# Minibinder mutations at the surface of an alkaline-shock protein

The target was the alkaline-shock protein from unclassified Candidatus Omnitrophota.

Target sequence: MSQDSIERNRDTDLGTVRINNDCITQIASMAAMEVKGVNSMGRGGDFQFLESLVRKTKPRGVKIQMKDNELKLTLFIIVEYGMEITKVADEVQVNAKRVVEKMTGLILSEVNVVVEAVHAHNQRRGG

Starting binder sequence: SFELEIEGFDPNDPSLSLLMQEFKRYVLEQVELIKAKAEKRPNLTVTVRLSPGYIEPPEDAIFIVVLVFRRRL

This is the structural model for those sequences.
Amino acid sequence: MSQDSIERNRDTDLGTVRINNDCITQIASMAAMEVKGVNSMGRGGDFQFLESLVRKTKPRGVKIQMKDNELKLTLFIIVEYGMEITKVADEVQVNAKRVVEKMTGLILSEVNVVVEAVHAHNQRRGG
Amino acid sequence: SFELEIEGFDPNDPSLSLLMQEFKRYVLEQVELIKAKAEKRPNLTVTVRLSPGYIEPPEDAIFIVVLVFRRRL
Repeated sequence: MSQDSIERNRDTDLGTVRINNDCITQIASMAAMEVKGVNSMGRGGDFQFLESLVRKTKPRGVKIQMKDNELKLTLFIIVEYGMEITKVADEVQVNAKRVVEKMTGLILSEVNVVVEAVHAHNQRRGG
Repeated sequence: SFELEIEGFDPNDPSLSLLMQEFKRYVLEQVELIKAKAEKRPNLTVTVRLSPGYIEPPEDAIFIVVLVFRRRL
């Protein structure tokens, strides 16, 4: 983990292209978070509620699958209460395709969105 | 296409708080909109699984739902 920070400082790309899963994950999560109604990225994966309590690092909310030069992207998100969920999901799918393909040059064959939860603000604490 | 699995998701359960009843009604309304959209788009597959999951973080409420929107490009 600390090595990635050091390599990042030395690995300043001036015309060299390197793409790995961490870069794709960061780009995809940024694209999802740009969409109105996305509260946060979810935990991701096939975890059940109990299994999601086992945390190692910060949640990613992105699953990447590569097969036969086809890239499949799955985004796990938490949506704000009151939003039209299908509209939010659709915009996430469209924006993620656009941004990921533009910044990486890869072609996505499938973009999936999993809405794991709905988040409601305004929960009082002591007040 | 559209698949729906519901377990323990009754917005009219009188043991629920009014907030939870309203939330479950909102989710069911969203499911109806999703169903209509999925029926009109052959490249979209939506799987909806509703269960009585709930996690209350210190400042906000999180209601567990799972809606899967698969889109082949």

Every structure, gain, loss and neutral result described here was computed rather than measured.

## The strand pairing along target V113 to A120

The first candidate, P58Q+D60L, came out far behind in the prediction against the starting binder, which served as the template, the best design so far. Binder D60 had hydrogen-bonded to target H119 and H121, whereas leucine only rested against target A120 and H121. In the preceding loop, binder Q58 gained a backbone hydrogen bond to target N122. Losing the histidine bonds was a plausible cause, though the two mutations could not be separated.

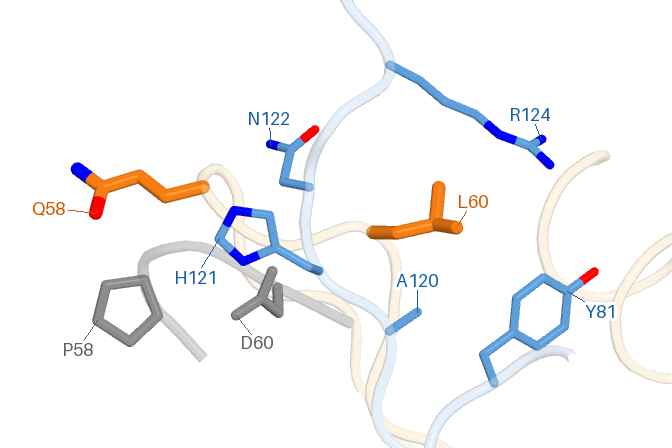
P58Q+D60L near target A120, H121 and N122, with the old binder laid onto the new pose, old side chains gray, new ones orange and target residues blue. Dashes in these pictures mark polar contacts in a single prediction; the text follows the consensus of the predictions, so the two can differ.

F69V was predicted to be severely damaging. From its strand, binder F69 had reached target I85, T86 and A89 on a helix and V113 on a strand. The mutant could not be placed reliably on the target, perhaps because valine was too short to fill that space.

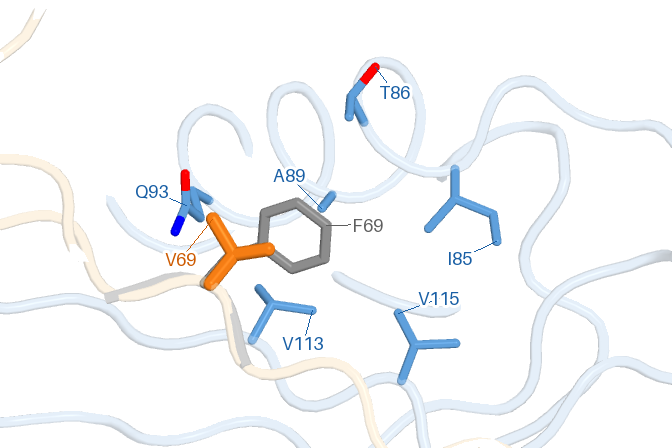
F69V among target I85, T86, A89 and V113.

D60L+A61T gave a predicted loss. Binder T61 kept the backbone pairing with target A120 and added a hydrogen bond to N122, while binder L60 touched target H119 but bonded to neither histidine. Two losses sharing D60L suggested that this spot preferred a polar acceptor.

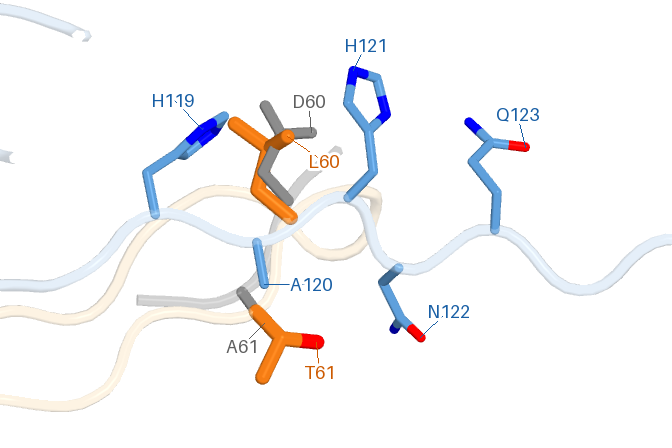
D60L+A61T beside target H119, A120, H121 and N122.

P58A+L67P was expected to reduce affinity sharply, and no dependable binding arrangement emerged. Binder P58 had made no consistent contact, but binder L67 had paired its backbone with target V115. Proline lacks an amide hydrogen and often distorts strands, making L67P the likelier culprit.

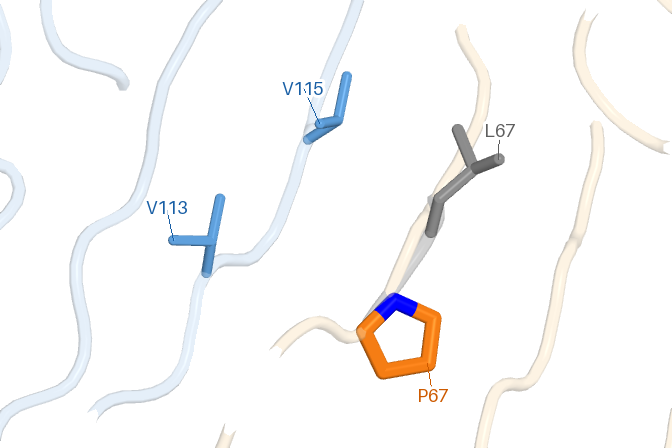
L67P near target V113 and V115, with the variant laid onto the earlier design's pose.

F63L+L67I came out ahead in the prediction and became the template. The two positions kept their backbone bonds to target V118 and V115, respectively. Side-chain contact with target V115 passed from binder position 67 to V65, binder I62 met target H119, and binder L33 left target E84. Isoleucine's preference for strands may have contributed, but neither mutation was tested alone.

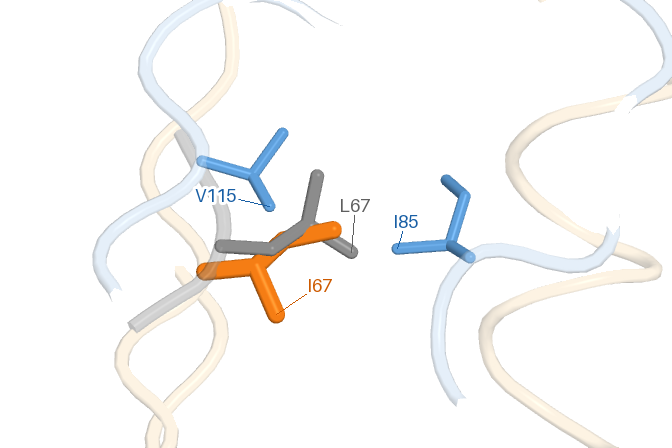
L67I beside target I85 and V115.

## Charges around target E110 and E84

E22R+R72K was predicted to be tolerated, leaving the template unchanged. Binder position 22 only grazed target Y81 with either charge. Binder R72 had formed salt bridges with target E70 and E110, while lysine merely brushed target S109, so those bridges appeared dispensable.

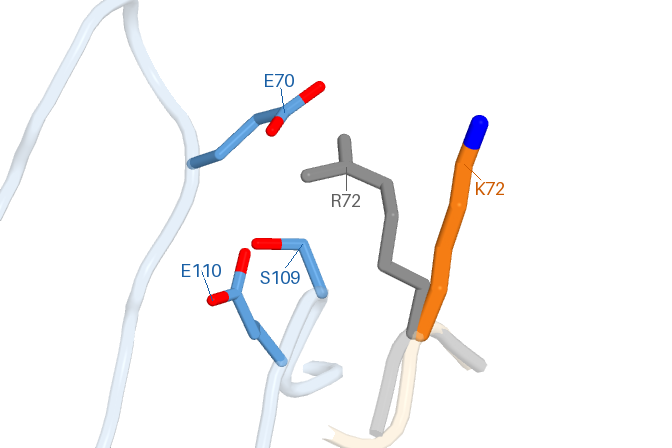
R72K near target E70, S109 and E110.

K37E+I64P was expected to enhance affinity, and both mutations were carried forward. On the binder helix, position 37 gave up a salt bridge to target E84 but stayed against T86. Elsewhere, binder R70 gained a bridge to target E110. Unlike position 67, binder position 64 had no backbone bond to the target to lose, and proline may have stiffened a useful conformation there. The contacts did not clearly explain the gain.

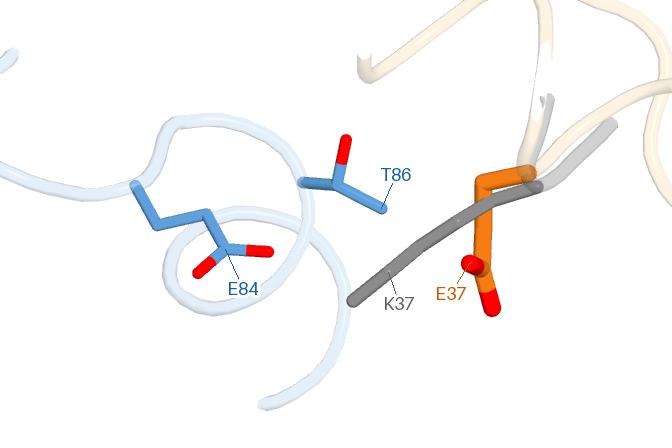
K37E beside target E84 and T86.

## The patch from target Y81 to A89 and its surroundings

V27I+Q30D was expected to hurt. Within the binder helix, I27 made fuller contact with target V118, and D30 retained glutamine's hydrogen bond to the backbone of target I85. The bridge from binder R70 to target E110 disappeared. A new negative charge near target E84 might have been unfavorable, but the local contacts showed no obvious defect.

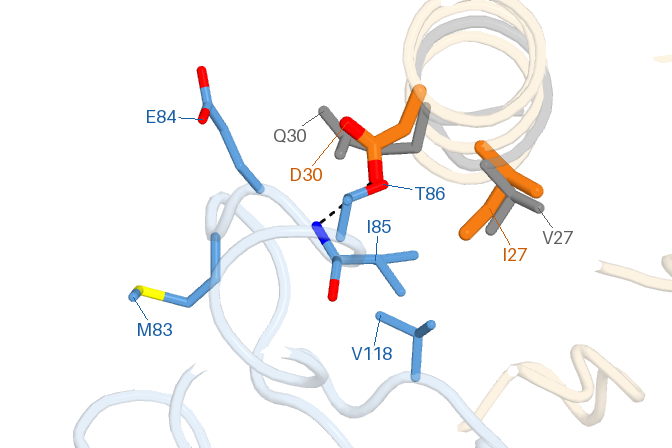
V27I+Q30D near target E84, I85, T86 and V118.

E22V made little predicted difference and was not kept. This binder helix position traded a hydrogen bond to target Y81, present in the current template, for nonpolar contact with the same residue, apparently an even exchange.

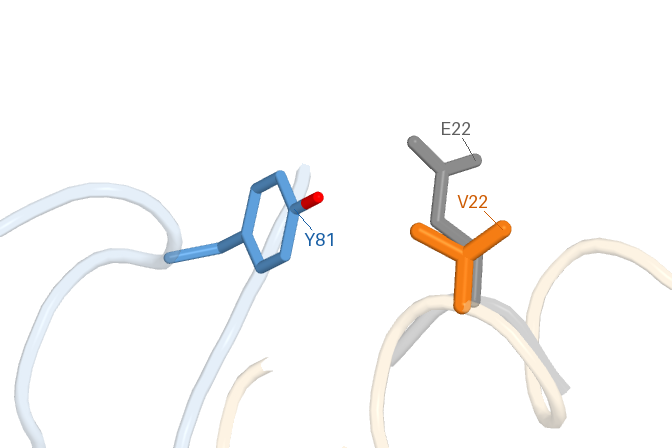
E22V beside target Y81.

With F69L+R70H came a predicted loss. Binder L69 kept the backbone bond to target V113, but its side chain reached only target A89, leaving most of phenylalanine's patch. Binder H70 stayed against target N112 without arginine's bridge to E110. Reduced packing fitted the earlier valine result, although either mutation could have contributed.

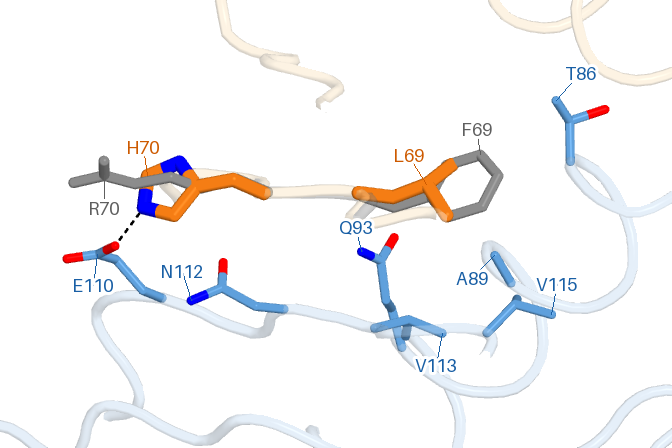
F69L+R70H among target A89, E110, N112 and V113.

Y26V was predicted to be damaging. From the binder helix, tyrosine had covered target Y81, G82, I85 and V118 and hydrogen-bonded to the backbone of target G82 and M83. Valine touched only Y81, suggesting that this target loop called for the ring's reach, its hydroxyl or both.

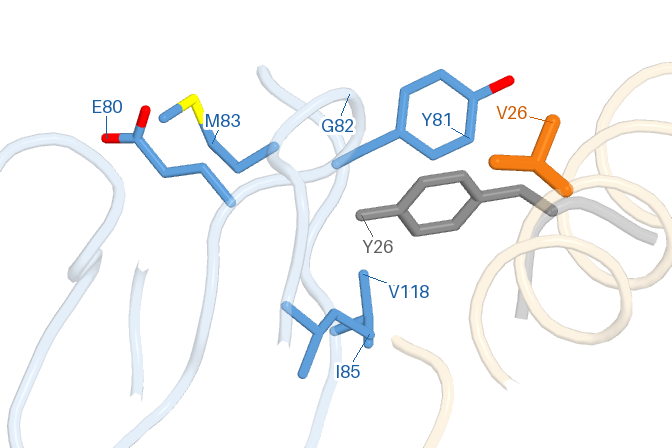
Y26V among target Y81, G82, M83, I85 and V118.

E56D came out level in the prediction and was not adopted. Neither acid at this binder loop position made lasting contact with the target.

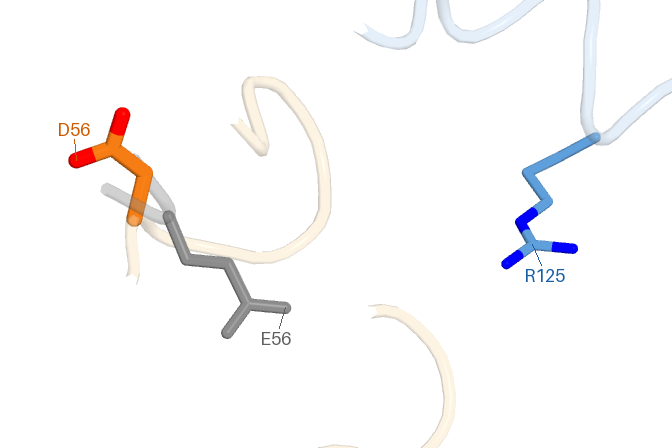
E56D shown with target R125.

P58L+F69Y fell behind the template in the prediction. Binder L58 preserved the backbone bond to target N122 that proline made in this template. Binder Y69 hydrogen-bonded to target T86 but lost contact with I85 and the backbone bond to Q93. The hydroxyl may have shifted the ring within a largely nonpolar site, though a cost from P58L could not be excluded.

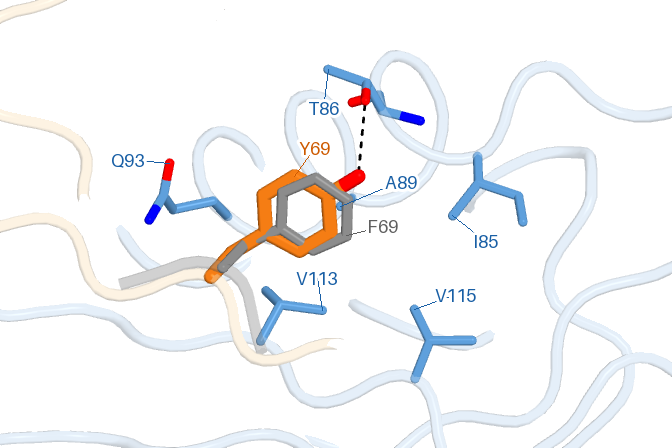
F69Y among target I85, T86, A89, Q93 and V113.

## Target Y81 and the strand leading to N122

E22K+P58E was predicted to be neutral, so the template stood. The mutated positions lost their hydrogen bonds to target Y81 and N122, and binder R70 lost its bridge to target E110, while binder Y26 gained contact with target M83. Those polar links seemed either minor or easily compensated.

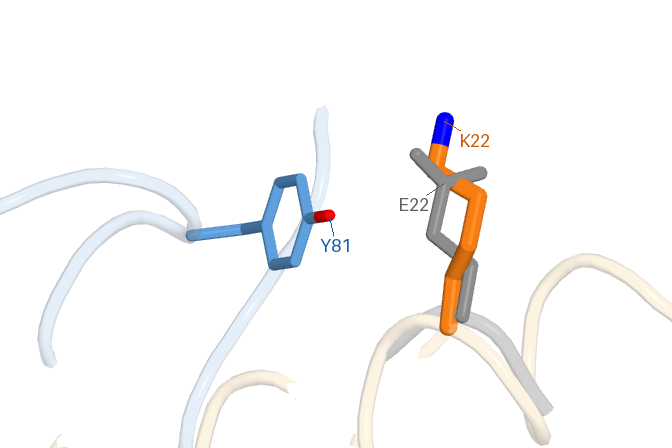
E22K beside target Y81.

F23M produced a predicted gain and entered the template. Phenylalanine on the binder helix had touched target Y81 and A120; methionine kept both and also reached target V118 and H119. Its flexible side chain probably followed the surface between loop and strand better than a rigid ring did.

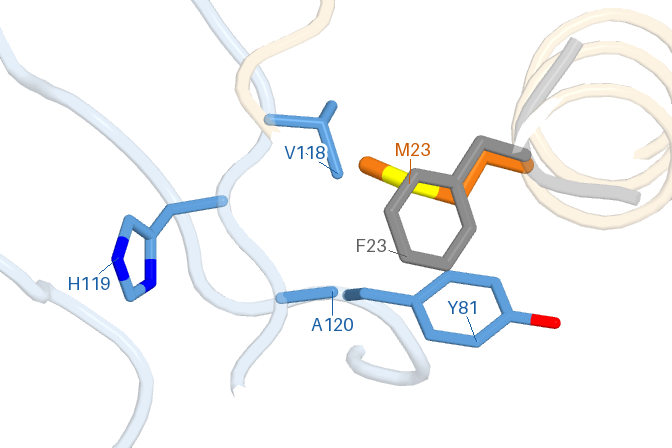
F23M among target Y81, V118, H119 and A120.

A61E+R70N was expected neither to help nor to hurt, and was not retained. Binder E61 added a salt bridge to target R125, while binder N70 replaced the bridge to target E110 with a hydrogen bond to N112. Nearby, binder L19 and I62 gained contacts as E59 and D60 lost theirs. Binder D60 thus let go of target H119 without a net penalty, a caution against blaming the D60L results on that bond alone.

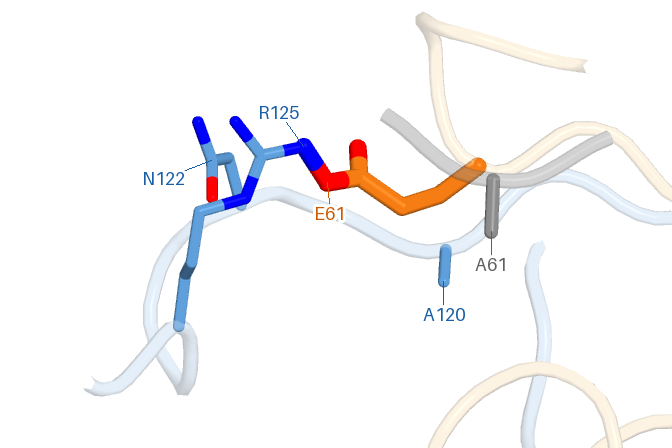
A61E near target A120, N122 and R125.

V65R brought a large predicted loss. Binder V65, in the loop between the pairing strands, had lain against target V115 and A117. Arginine kept the backbone bond to target E116 but lost both nonpolar contacts, and binder E59 lost its bond to target N122. A long, charged side chain seemed poorly suited to this small hydrophobic patch.

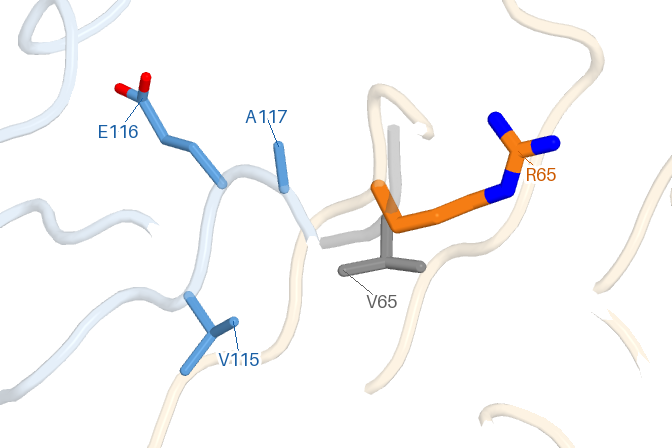
V65R beside target V115, E116 and A117.

## The interface as a whole

The best design carried F23M+K37E+F63L+I64P+L67I. It came out far ahead of the starting binder in the prediction, with a confidently modelled interface.

Final sequence: SFELEIEGFDPNDPSLSLLMQEMKRYVLEQVELIKAEAEKRPNLTVTVRLSPGYIEPPEDAILPVVIVFRRRL

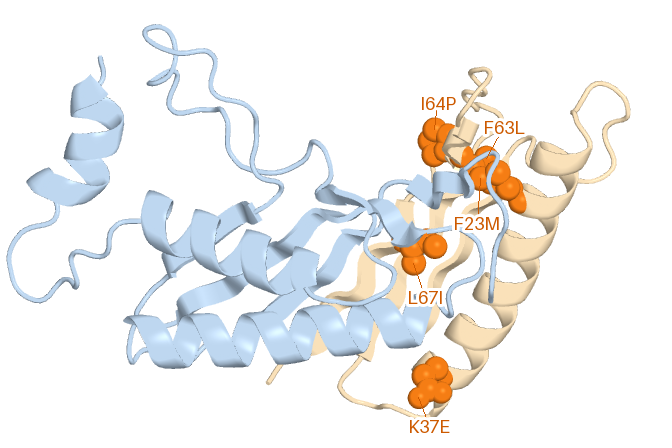
The whole final complex, with the target pale blue, the binder pale orange and side chains that differ from the start as orange spheres.

The predictions favored a binder that paired its backbone along the target from S109 to N122 and laid a helix over target Y81 to T86. Side-chain preferences were clearest where single mutations tested them: binder F69 offered a large nonpolar ring to target I85, T86 and A89, and binder V65 a compact hydrophobic group to target V115 and A117. On the binder helix, Y26 supplied a hydrogen-bonding aromatic for the target's Y81 loop, and M23 a flexible hydrophobic chain reaching target V118 to A120.

Paired mutations gave more tentative support for keeping binder D60 and the V27/Q30 combination, and for L63 with I67 and E37 with P64. Binder positions 22 and 56 tolerated the changes tried, and peripheral salt bridges appeared expendable. The predictions argued against shrinking binder F69 or Y26 and against arginine at 65, and less directly against tyrosine at 69, leucine at 60 and proline at 67, where the backbone paired with the target.